# Substitutions in an antibody Fv against a DUF2188 domain-containing protein

The starting design is an antibody Fv modelled against a DUF2188 domain-containing protein from Eubacteriales.

Target sequence: MNREYAVYTEDAKIDGIYDNDQMDWFTDYKEAKDFAITKAKEEGTAVYLSEVDDGDFSDRPEVY

Starting design: VH: QVQLVQSGAEVKKTGSSVKVSCKASGYTFTQILMHWVRQAPGQALEWMGHFNPYESIAKYNDKFKGRVTLTVDRSMSTAYMELSSLRSEDTAMYYCKTDLGRSSYWGQGTMVTVSS VL: DIVMTQSPDSLAVSLGERATINCKSSQSLLKSLFSSDRLTWYQQKPGQPPKLLIYWGSTRASGVPDRFSGSGSGTDFTLTISSLQAEDVAVYYCQNVKSVPRTFGQGTKVEIK

Structure prediction before any mutation:
């Protein structure tokens, strides 16, 4: 099993599918979370964090 | 493991069409874009387009618009690239690829040779 | 379309020496929300599909040796091989991944001097 974390904004979703090139990817949860929190504060917009197991995005991303 | 397996080499005449298949395994086919890239012998890589298998929507490089058709068979987890009105300059290796997280996965390539 | 221009077209470097490949885009590859450039680098050896080396302009892909590094931002990017190994002989491509079409540079062939 290969678990990764995707950090993105709503505009990464093109035509109902996630565009890998419009995300930032991490293998460490804490690193992904810190990045998402920082970007949400800097940009003033919602930033999502999804757990991705072998390409399967979790149903309920974290929002910051 | 993510694996993309393409159909075998094709020899075609000018004016005909070719359809290359790309069977995917090891990931959820409907959640990730599938891309097609070609490379003529000794030449640079050239992005042809991508297909969104969830919405069944393709986007194409305008250079190929009108001659390239991208499709999928969701039940077979297989992507297809069809190139019509073949010309000799379409002689190339054709690749499917998908990007997943921090990795890129490519098919082995399908050589298409076009002659008159 | 974003035009990707690499230099040089070919490069000969002695084993263990530094190889430097430049890539210039006709438009900025920065994504405004994130301070990361939407640029990838690929390595392609004869008879093989390309292999992903660097994404986001500077992040090494899984399994890529530390001697490969990406730098630059906006429109000017560099791929550096700090100590060239025999297995690094290949053609290297940069690719715009900010927008459609996902254009490639023309490639840079790296050889041992």
């Amino acid at each position: 099993m290969n678990r990764e974390y995707a950090v993105y904004t709503e505009d990464a979703k093109i035509d109902g599918i996630y565009d890998n090139d419009q995300m930032d990817w991490f293998t460490d949860y804490k690193e992904a979370k810190d990045f998402a929190i920082t970007k949400a504060k800097e940009e003033g917009t919602a930033v999502y964090l999804s757990e991705v197991d072998d390409g399967d995005f979790s149903d309920r991303p974290e929002v910051y | 493991q993510v694996q993309l397996v393409q159909s075998g080499a094709e020899v075609k005449k000018t004016g005909s069409s070719v359809k290359v298949s790309c069977k995917a395994s090891g990931y959820t086919f409907t959640q990730i874009l599938m891309h097609w890239v070609r490379q003529a012998p000794g030449q640079a890589l050239e992005w042809m387009g991508h297909f969104n298998p969830y919405e069944s929507i393709a986007k194409y490089n305008d250079k190929f618009k009108g001659r390239v058709t991208l499709t999928v068979d969701r039940s077979m987890s297989t992507a297809y690239m069809e190139l019509s009105s073949l010309r000799s300059e379409d002689t190339a290796m054709y690749y499917c690829k998908t990007d997943l997280g921090r990795s890129s996965y490519w098919g082995q390539g399908t050589m298409v040779t076009v002659s008159s | 379309d974003i035009v990707m221009t690499q230099s040089p077209d070919s490069l000969a470097v002695s084993l263990g020496e530094r190889a430097t490949i430049n890539c210039k885009s006709s438009q900025s590859l920065l994504k405004s929300l994130f301070s990361s450039d939407r640029l990838t680098w690929y390595q392609q050896k004869p008879g093989q599909p390309p292999k992903l080396l660097i994404y986001w302009g500077s992040t090494r892909a899984s399994g890529v040796p530390d001697r490969f590094s990406g730098s630059g931002s906006g429109t000017d990017f560099t791929l550096t091989i700090s100590s060239l190994q025999a297995e690094d002989v290949a053609v290297y491509y940069c690719q715009n991944v900010k927008s459609v079409p996902r254009t490639f540079g023309q490639g840079t062939k790296v050889e041992i001097k």

Numbering runs sequentially along each chain, and residues not marked heavy or light belong to the target. The heavy chain meets loops around Asp15, Ile17, Asn20 and Gly55. The light chain forms salt bridges with Asp11, Asp19, Asp21 and Asp24, and reaches the helix bearing Phe35 and Lys39.

Every structure and binding effect described here is computed, not measured. Each trial alters the template, meaning the best design so far.

## Arginine in place of light Leu33

Introducing arginine at light position 33 keeps predicted affinity about level. Like leucine, it lies against Thr9 and Glu43, and it adds a hydrogen bond to Thr9. Light Phe34, however, loses Phe35 and Lys39, which may offset the gain.

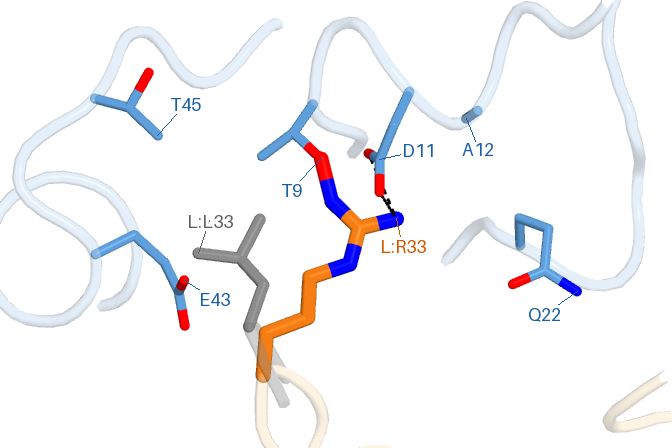
Arginine in place of light Leu33 near Thr9 and Glu43, with the old side chain gray, the new one orange and target residues blue. In every panel, a dashed line is a polar contact in that particular model; some don't hold up in repeat predictions, and the text doesn't count them.

## Threonine in place of light Ser32

With threonine here, computed affinity holds steady. Both small hydroxyl residues only graze Glu43, so the extra methyl group apparently has little to engage.

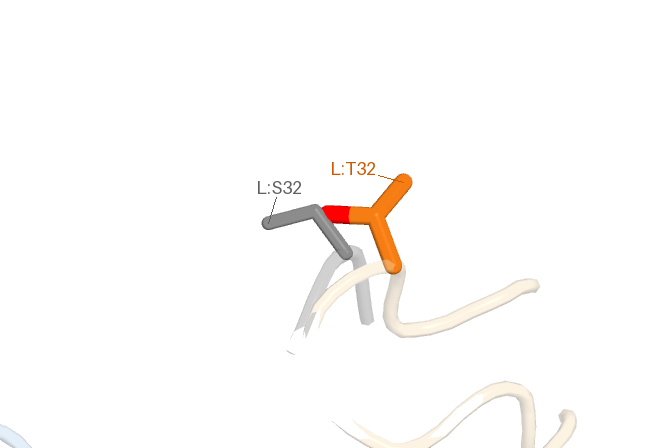
Threonine in place of light Ser32, with no target residue near enough to draw.

## Asparagine in place of light Leu33

Following this substitution, the Fv is expected to bind about as strongly as before. Asparagine gives up leucine's contacts with Thr9 and Glu43, and light Phe34 again loses Phe35 and Lys39. The leucine side chain therefore seems dispensable.

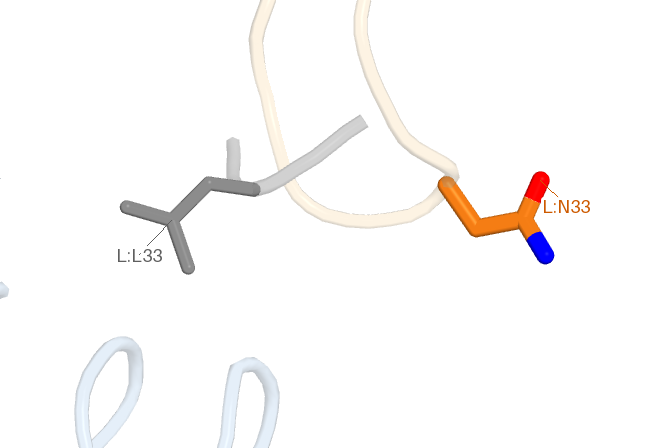
Asparagine in place of light Leu33, with the old binder overlaid on the new pose and no target residue near enough to draw.

## Glutamate in place of heavy Gly101

The glutamate variant is judged worse than the template in predicted binding. Glycine hydrogen-bonds to Asn20 through its backbone, whereas the variant cannot be placed with confidence. Added bulk or charge may be responsible.

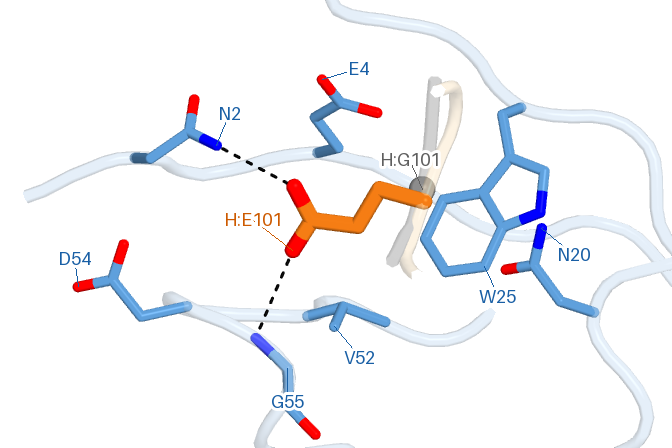
Glutamate in place of heavy Gly101, near Glu4, Asn20 and Trp25.

## Valine in place of heavy Ile32

Valine, when placed in the template, leaves modelled binding about where it was. Isoleucine brushes Ile17, Gly55 and Phe57, while the shorter valine reaches only Ile17. Such marginal contacts probably contribute little.

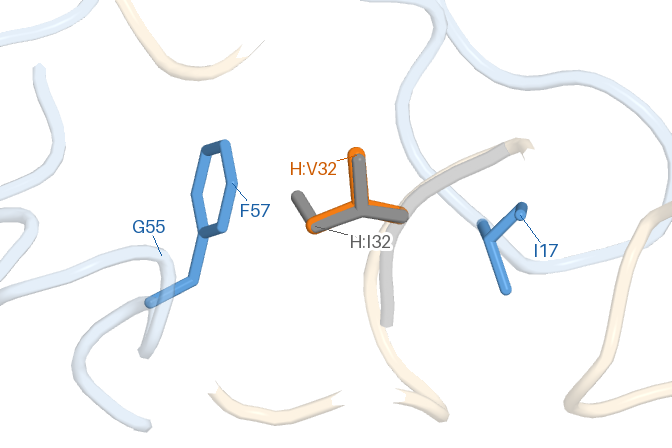
Valine in place of heavy Ile32, near Ile17, Gly55 and Phe57.

## Tryptophan in place of heavy Gly101

Introducing tryptophan lowers predicted affinity. As with glutamate, a pose with a backbone bond to Asn20 gives way to an uncertain one. That two such different residues both cost something suggests the loop needs glycine's smallness or flexibility.

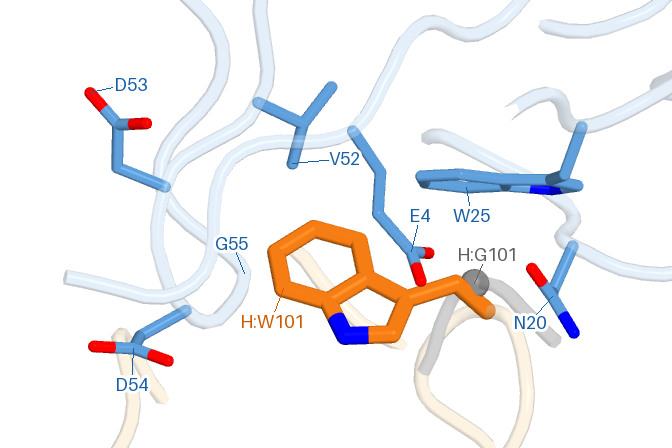
Tryptophan in place of heavy Gly101, near Asn20, Trp25 and Asp54.

## Asparagine in place of light Ser35

Under this substitution, expected affinity scarcely moves. Serine and asparagine both make only glancing contact with Lys39, consistent with a peripheral position.

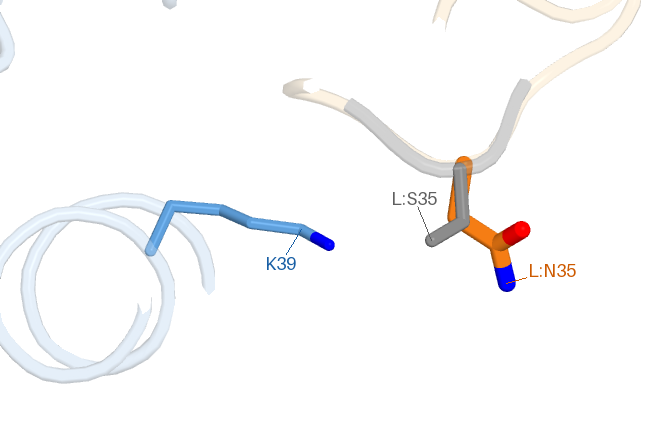
Asparagine in place of light Ser35, beside Lys39.

## Tyrosine in place of light Ser36

With tyrosine here, the Fv is predicted to bind more strongly. Serine's hydrogen bond to Asp24 is exchanged for packing against Asp24 and Phe35, and light Ser32 gains a hydrogen bond to Lys39. The ring plausibly covers nonpolar surface that serine cannot reach. Tyrosine enters the template.

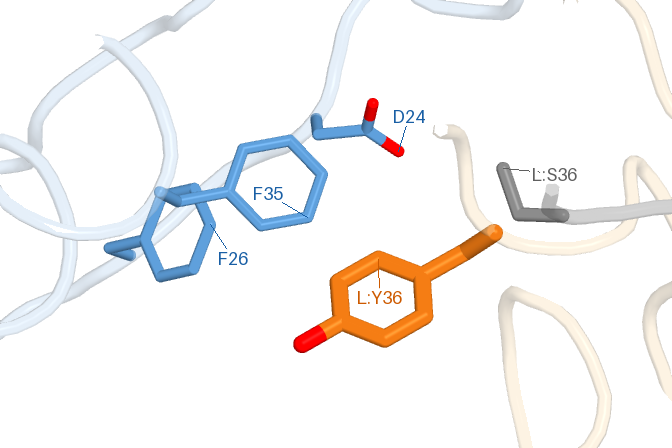
Tyrosine in place of light Ser36, near Asp24, Phe26 and Phe35.

## Glutamine in place of heavy Ile32

The computed binding of the glutamine variant is judged equivalent to the template's. Glutamine skims Ile17 and Gly55, as isoleucine does, and also Tyr18, but forms no firm contact. Isoleucine stays.

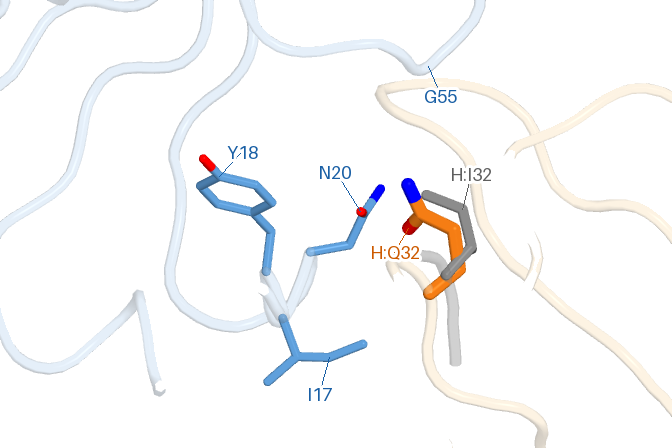
Glutamine in place of heavy Ile32, near Ile17, Tyr18 and Gly55.

## Glutamate in place of light Phe34

Glutamate at this position shifts predicted binding unfavorably. In the template, phenylalanine rests on the helix at Phe35, Thr38, Lys39 and Glu43, and its backbone hydrogen-bonds to the last two. Glutamate retains only Lys39 and brings its charge close to Glu42. Lost packing and repulsion probably both matter.

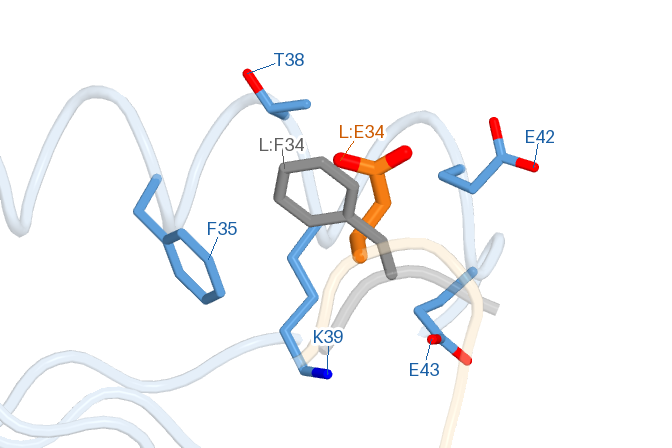
Glutamate in place of light Phe34, near Phe35, Lys39 and Glu42.

## Methionine in place of light Trp56

Introducing methionine raises predicted affinity. Tryptophan in the template contacts only Trp25, whereas methionine meets both Asp24 and Trp25, and light Tyr36 gains a backbone hydrogen bond to Asp24. A slimmer, flexible side chain may fit this strand more closely. Methionine is carried forward.

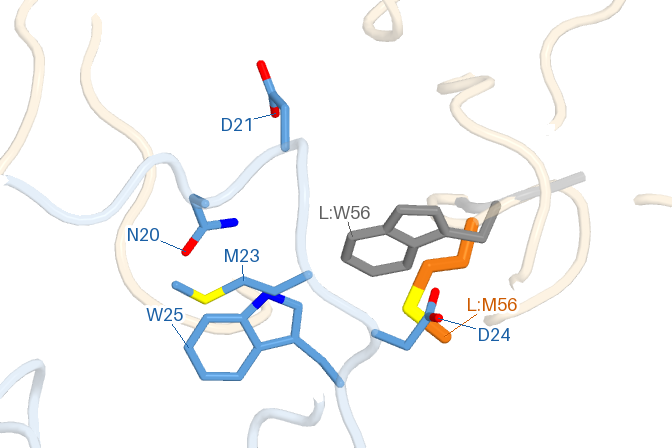
Methionine in place of light Trp56, near Asp24 and Trp25.

## Glutamine in place of heavy Ile32, alongside light Met56

Under this substitution, computed affinity goes up. Isoleucine now grazes only Ile17, while glutamine also brushes Asn20 and Gly55; light Lys98 loses its backbone bond to Gln22. These contacts hardly explain the gain, but the earlier neutral result suggests dependence on light Met56. Glutamine joins the template.

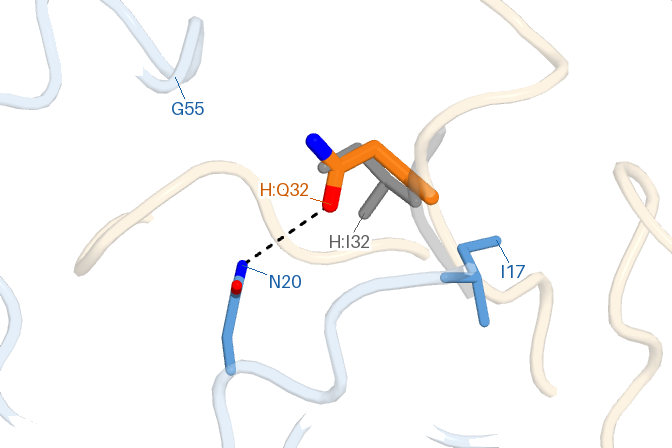
Glutamine in place of heavy Ile32, near Ile17, Asn20 and Gly55.

## Lysine in place of light Tyr36

Following the change to lysine, the Fv is expected to bind far more weakly. Lysine keeps tyrosine's backbone bond to Asp24 and its neighbours Asp24, Phe26 and Phe35, so the contacts alone do not explain the drop. A charged chain may be a poor replacement for a ring beside two phenylalanines.

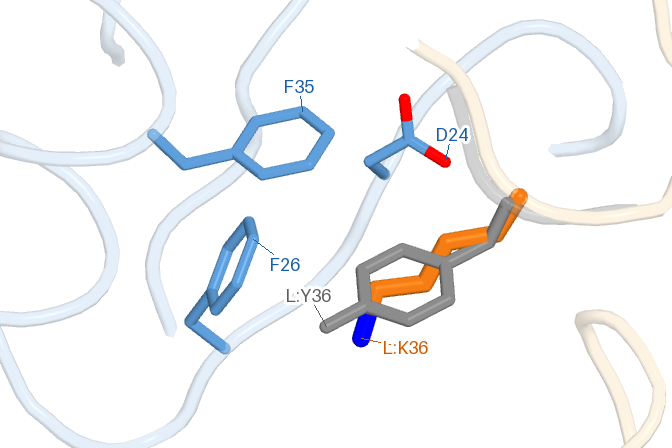
Lysine in place of light Tyr36, near Asp24, Phe26 and Phe35.

## Valine in place of heavy Asn52

The valine variant is judged better in predicted binding. It surrenders asparagine's hydrogen bonds to the backbone of Ile14 and Asp15 but stays against Ile17, which may prefer a nonpolar partner. Heavy Arg102 also gains contact with Asn20, and heavy Ser103 a hydrogen bond to Asn2. Valine is retained.

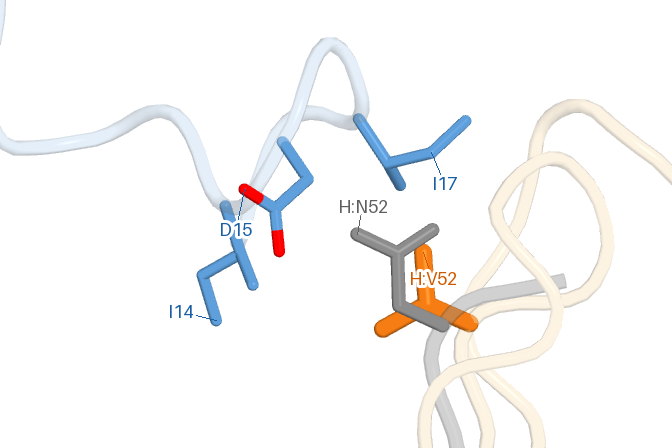
Valine in place of heavy Asn52, near Ile14, Asp15 and Ile17.

## Isoleucine in place of heavy Arg102

Isoleucine, when placed in the template, weakens modelled binding. Arginine forms a salt bridge with Asp21, bonds to Glu4 through its backbone, and lies along Asn20 and Trp25. Isoleucine merely packs against Glu4 and Trp25, and heavy Ser103 loses Asn2. This acidic site appears to favor a long, positive side chain.

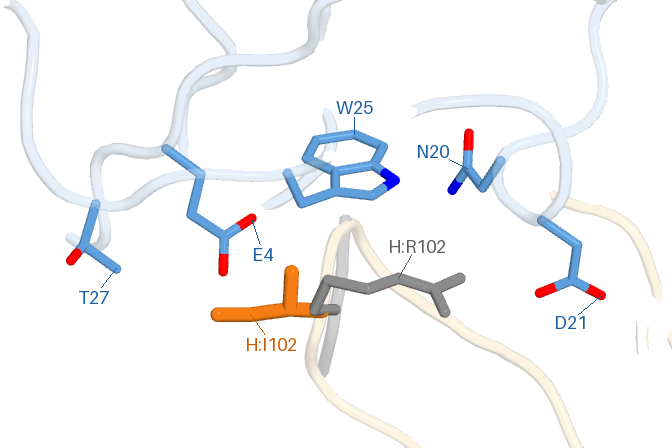
Isoleucine in place of heavy Arg102, near Glu4, Asp21 and Trp25.

## Methionine in place of heavy Leu100

Introducing methionine lowers predicted affinity sharply. Leucine sits against Asp54 and Gly55, which methionine only grazes. Heavy Arg102 also loses Asn20, Trp25 and its Asp21 salt bridge, meeting Thr27 instead. Leucine's branched shape may help hold the loop in position.

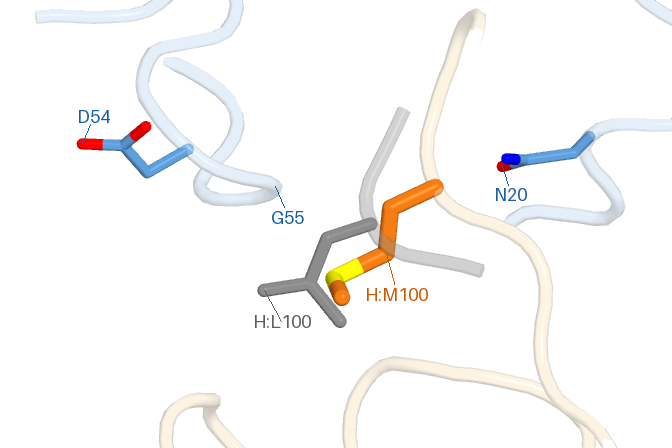
Methionine in place of heavy Leu100, near Asn20, Asp54 and Gly55.

## Asparagine in place of light Arg102

With asparagine here, expected affinity goes down. Arginine forms salt bridges with Asp19 and Asp21, while the shorter, neutral asparagine makes no stable contact. Losing that charge pairing is the likely cause.

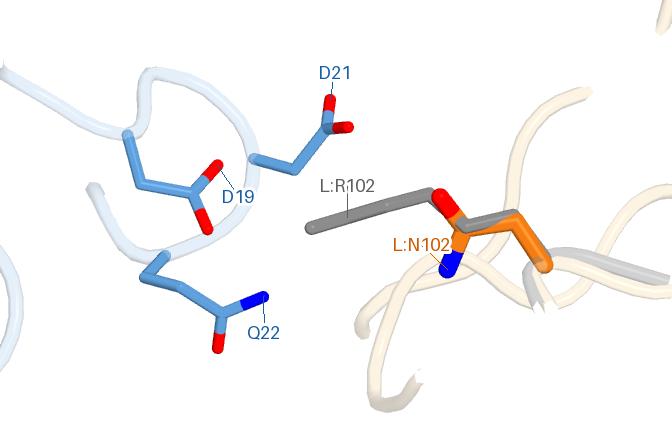
Asparagine in place of light Arg102, near Asp19 and Asp21.

## Valine in place of light Tyr36

Following this substitution, the Fv is predicted to bind far more weakly. Valine loses Phe26, Phe35 and the backbone bond to Asp24, which it now just brushes. Heavy Leu100 also loses Asp54 and Gly55. Taken with serine and lysine, this suggests that neither length nor nonpolar character alone replaces the ring.

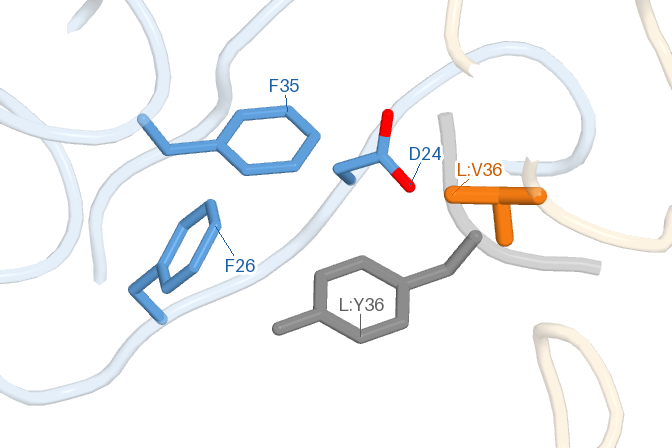
Valine in place of light Tyr36, near Asp24, Phe26 and Phe35.

## The resulting design

The best design carries light Tyr36 and Met56 with heavy Gln32 and Val52. Its predicted binding is far better than that of the starting design. In its confidently modelled interface, heavy Gln32 hydrogen-bonds to the backbone of Gly55.

Final design: VH: QVQLVQSGAEVKKTGSSVKVSCKASGYTFTQQLMHWVRQAPGQALEWMGHFVPYESIAKYNDKFKGRVTLTVDRSMSTAYMELSSLRSEDTAMYYCKTDLGRSSYWGQGTMVTVSS VL: DIVMTQSPDSLAVSLGERATINCKSSQSLLKSLFSYDRLTWYQQKPGQPPKLLIYMGSTRASGVPDRFSGSGSGTDFTLTISSLQAEDVAVYYCQNVKSVPRTFGQGTKVEIK

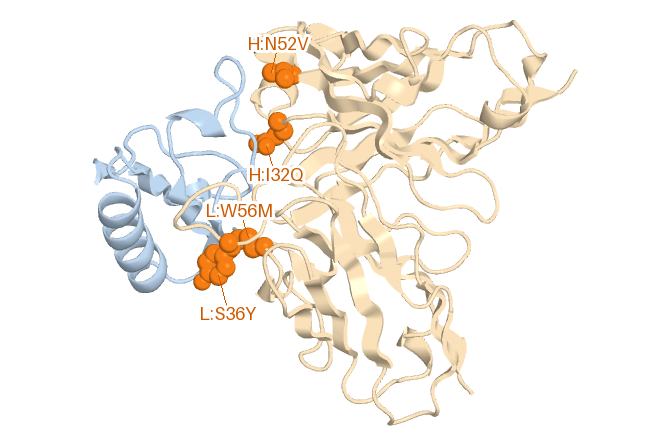
The whole final complex, with the target pale blue, the binder pale orange and side chains that differ from the start as orange spheres.

## What the target asks of a binder

The predictions favor aromatic rings against the target's helix and adjoining strand: light Phe34 at Phe35 and Lys39, and light Tyr36 at Asp24, Phe26 and Phe35. They favor positive charge at the acidic loop, with light Arg102 pairing with Asp19 and Asp21, and heavy Arg102 with Asp21. Heavy Leu100 against Asp54 and Gly55, and heavy Gly101 at Asn20, are best preserved.

Moderately sized nonpolar residues suit light position 56, against Trp25, and heavy position 52, against Ile17. Glutamine helps at heavy position 32, though only once light Met56 is present. Light positions 32, 33 and 35 tolerate the substitutions tried on the starting design.

The predictions disfavor added bulk at heavy position 101, methionine at heavy position 100, negative charge beside Glu42, lysine or valine at light position 36, and the loss of either Arg102.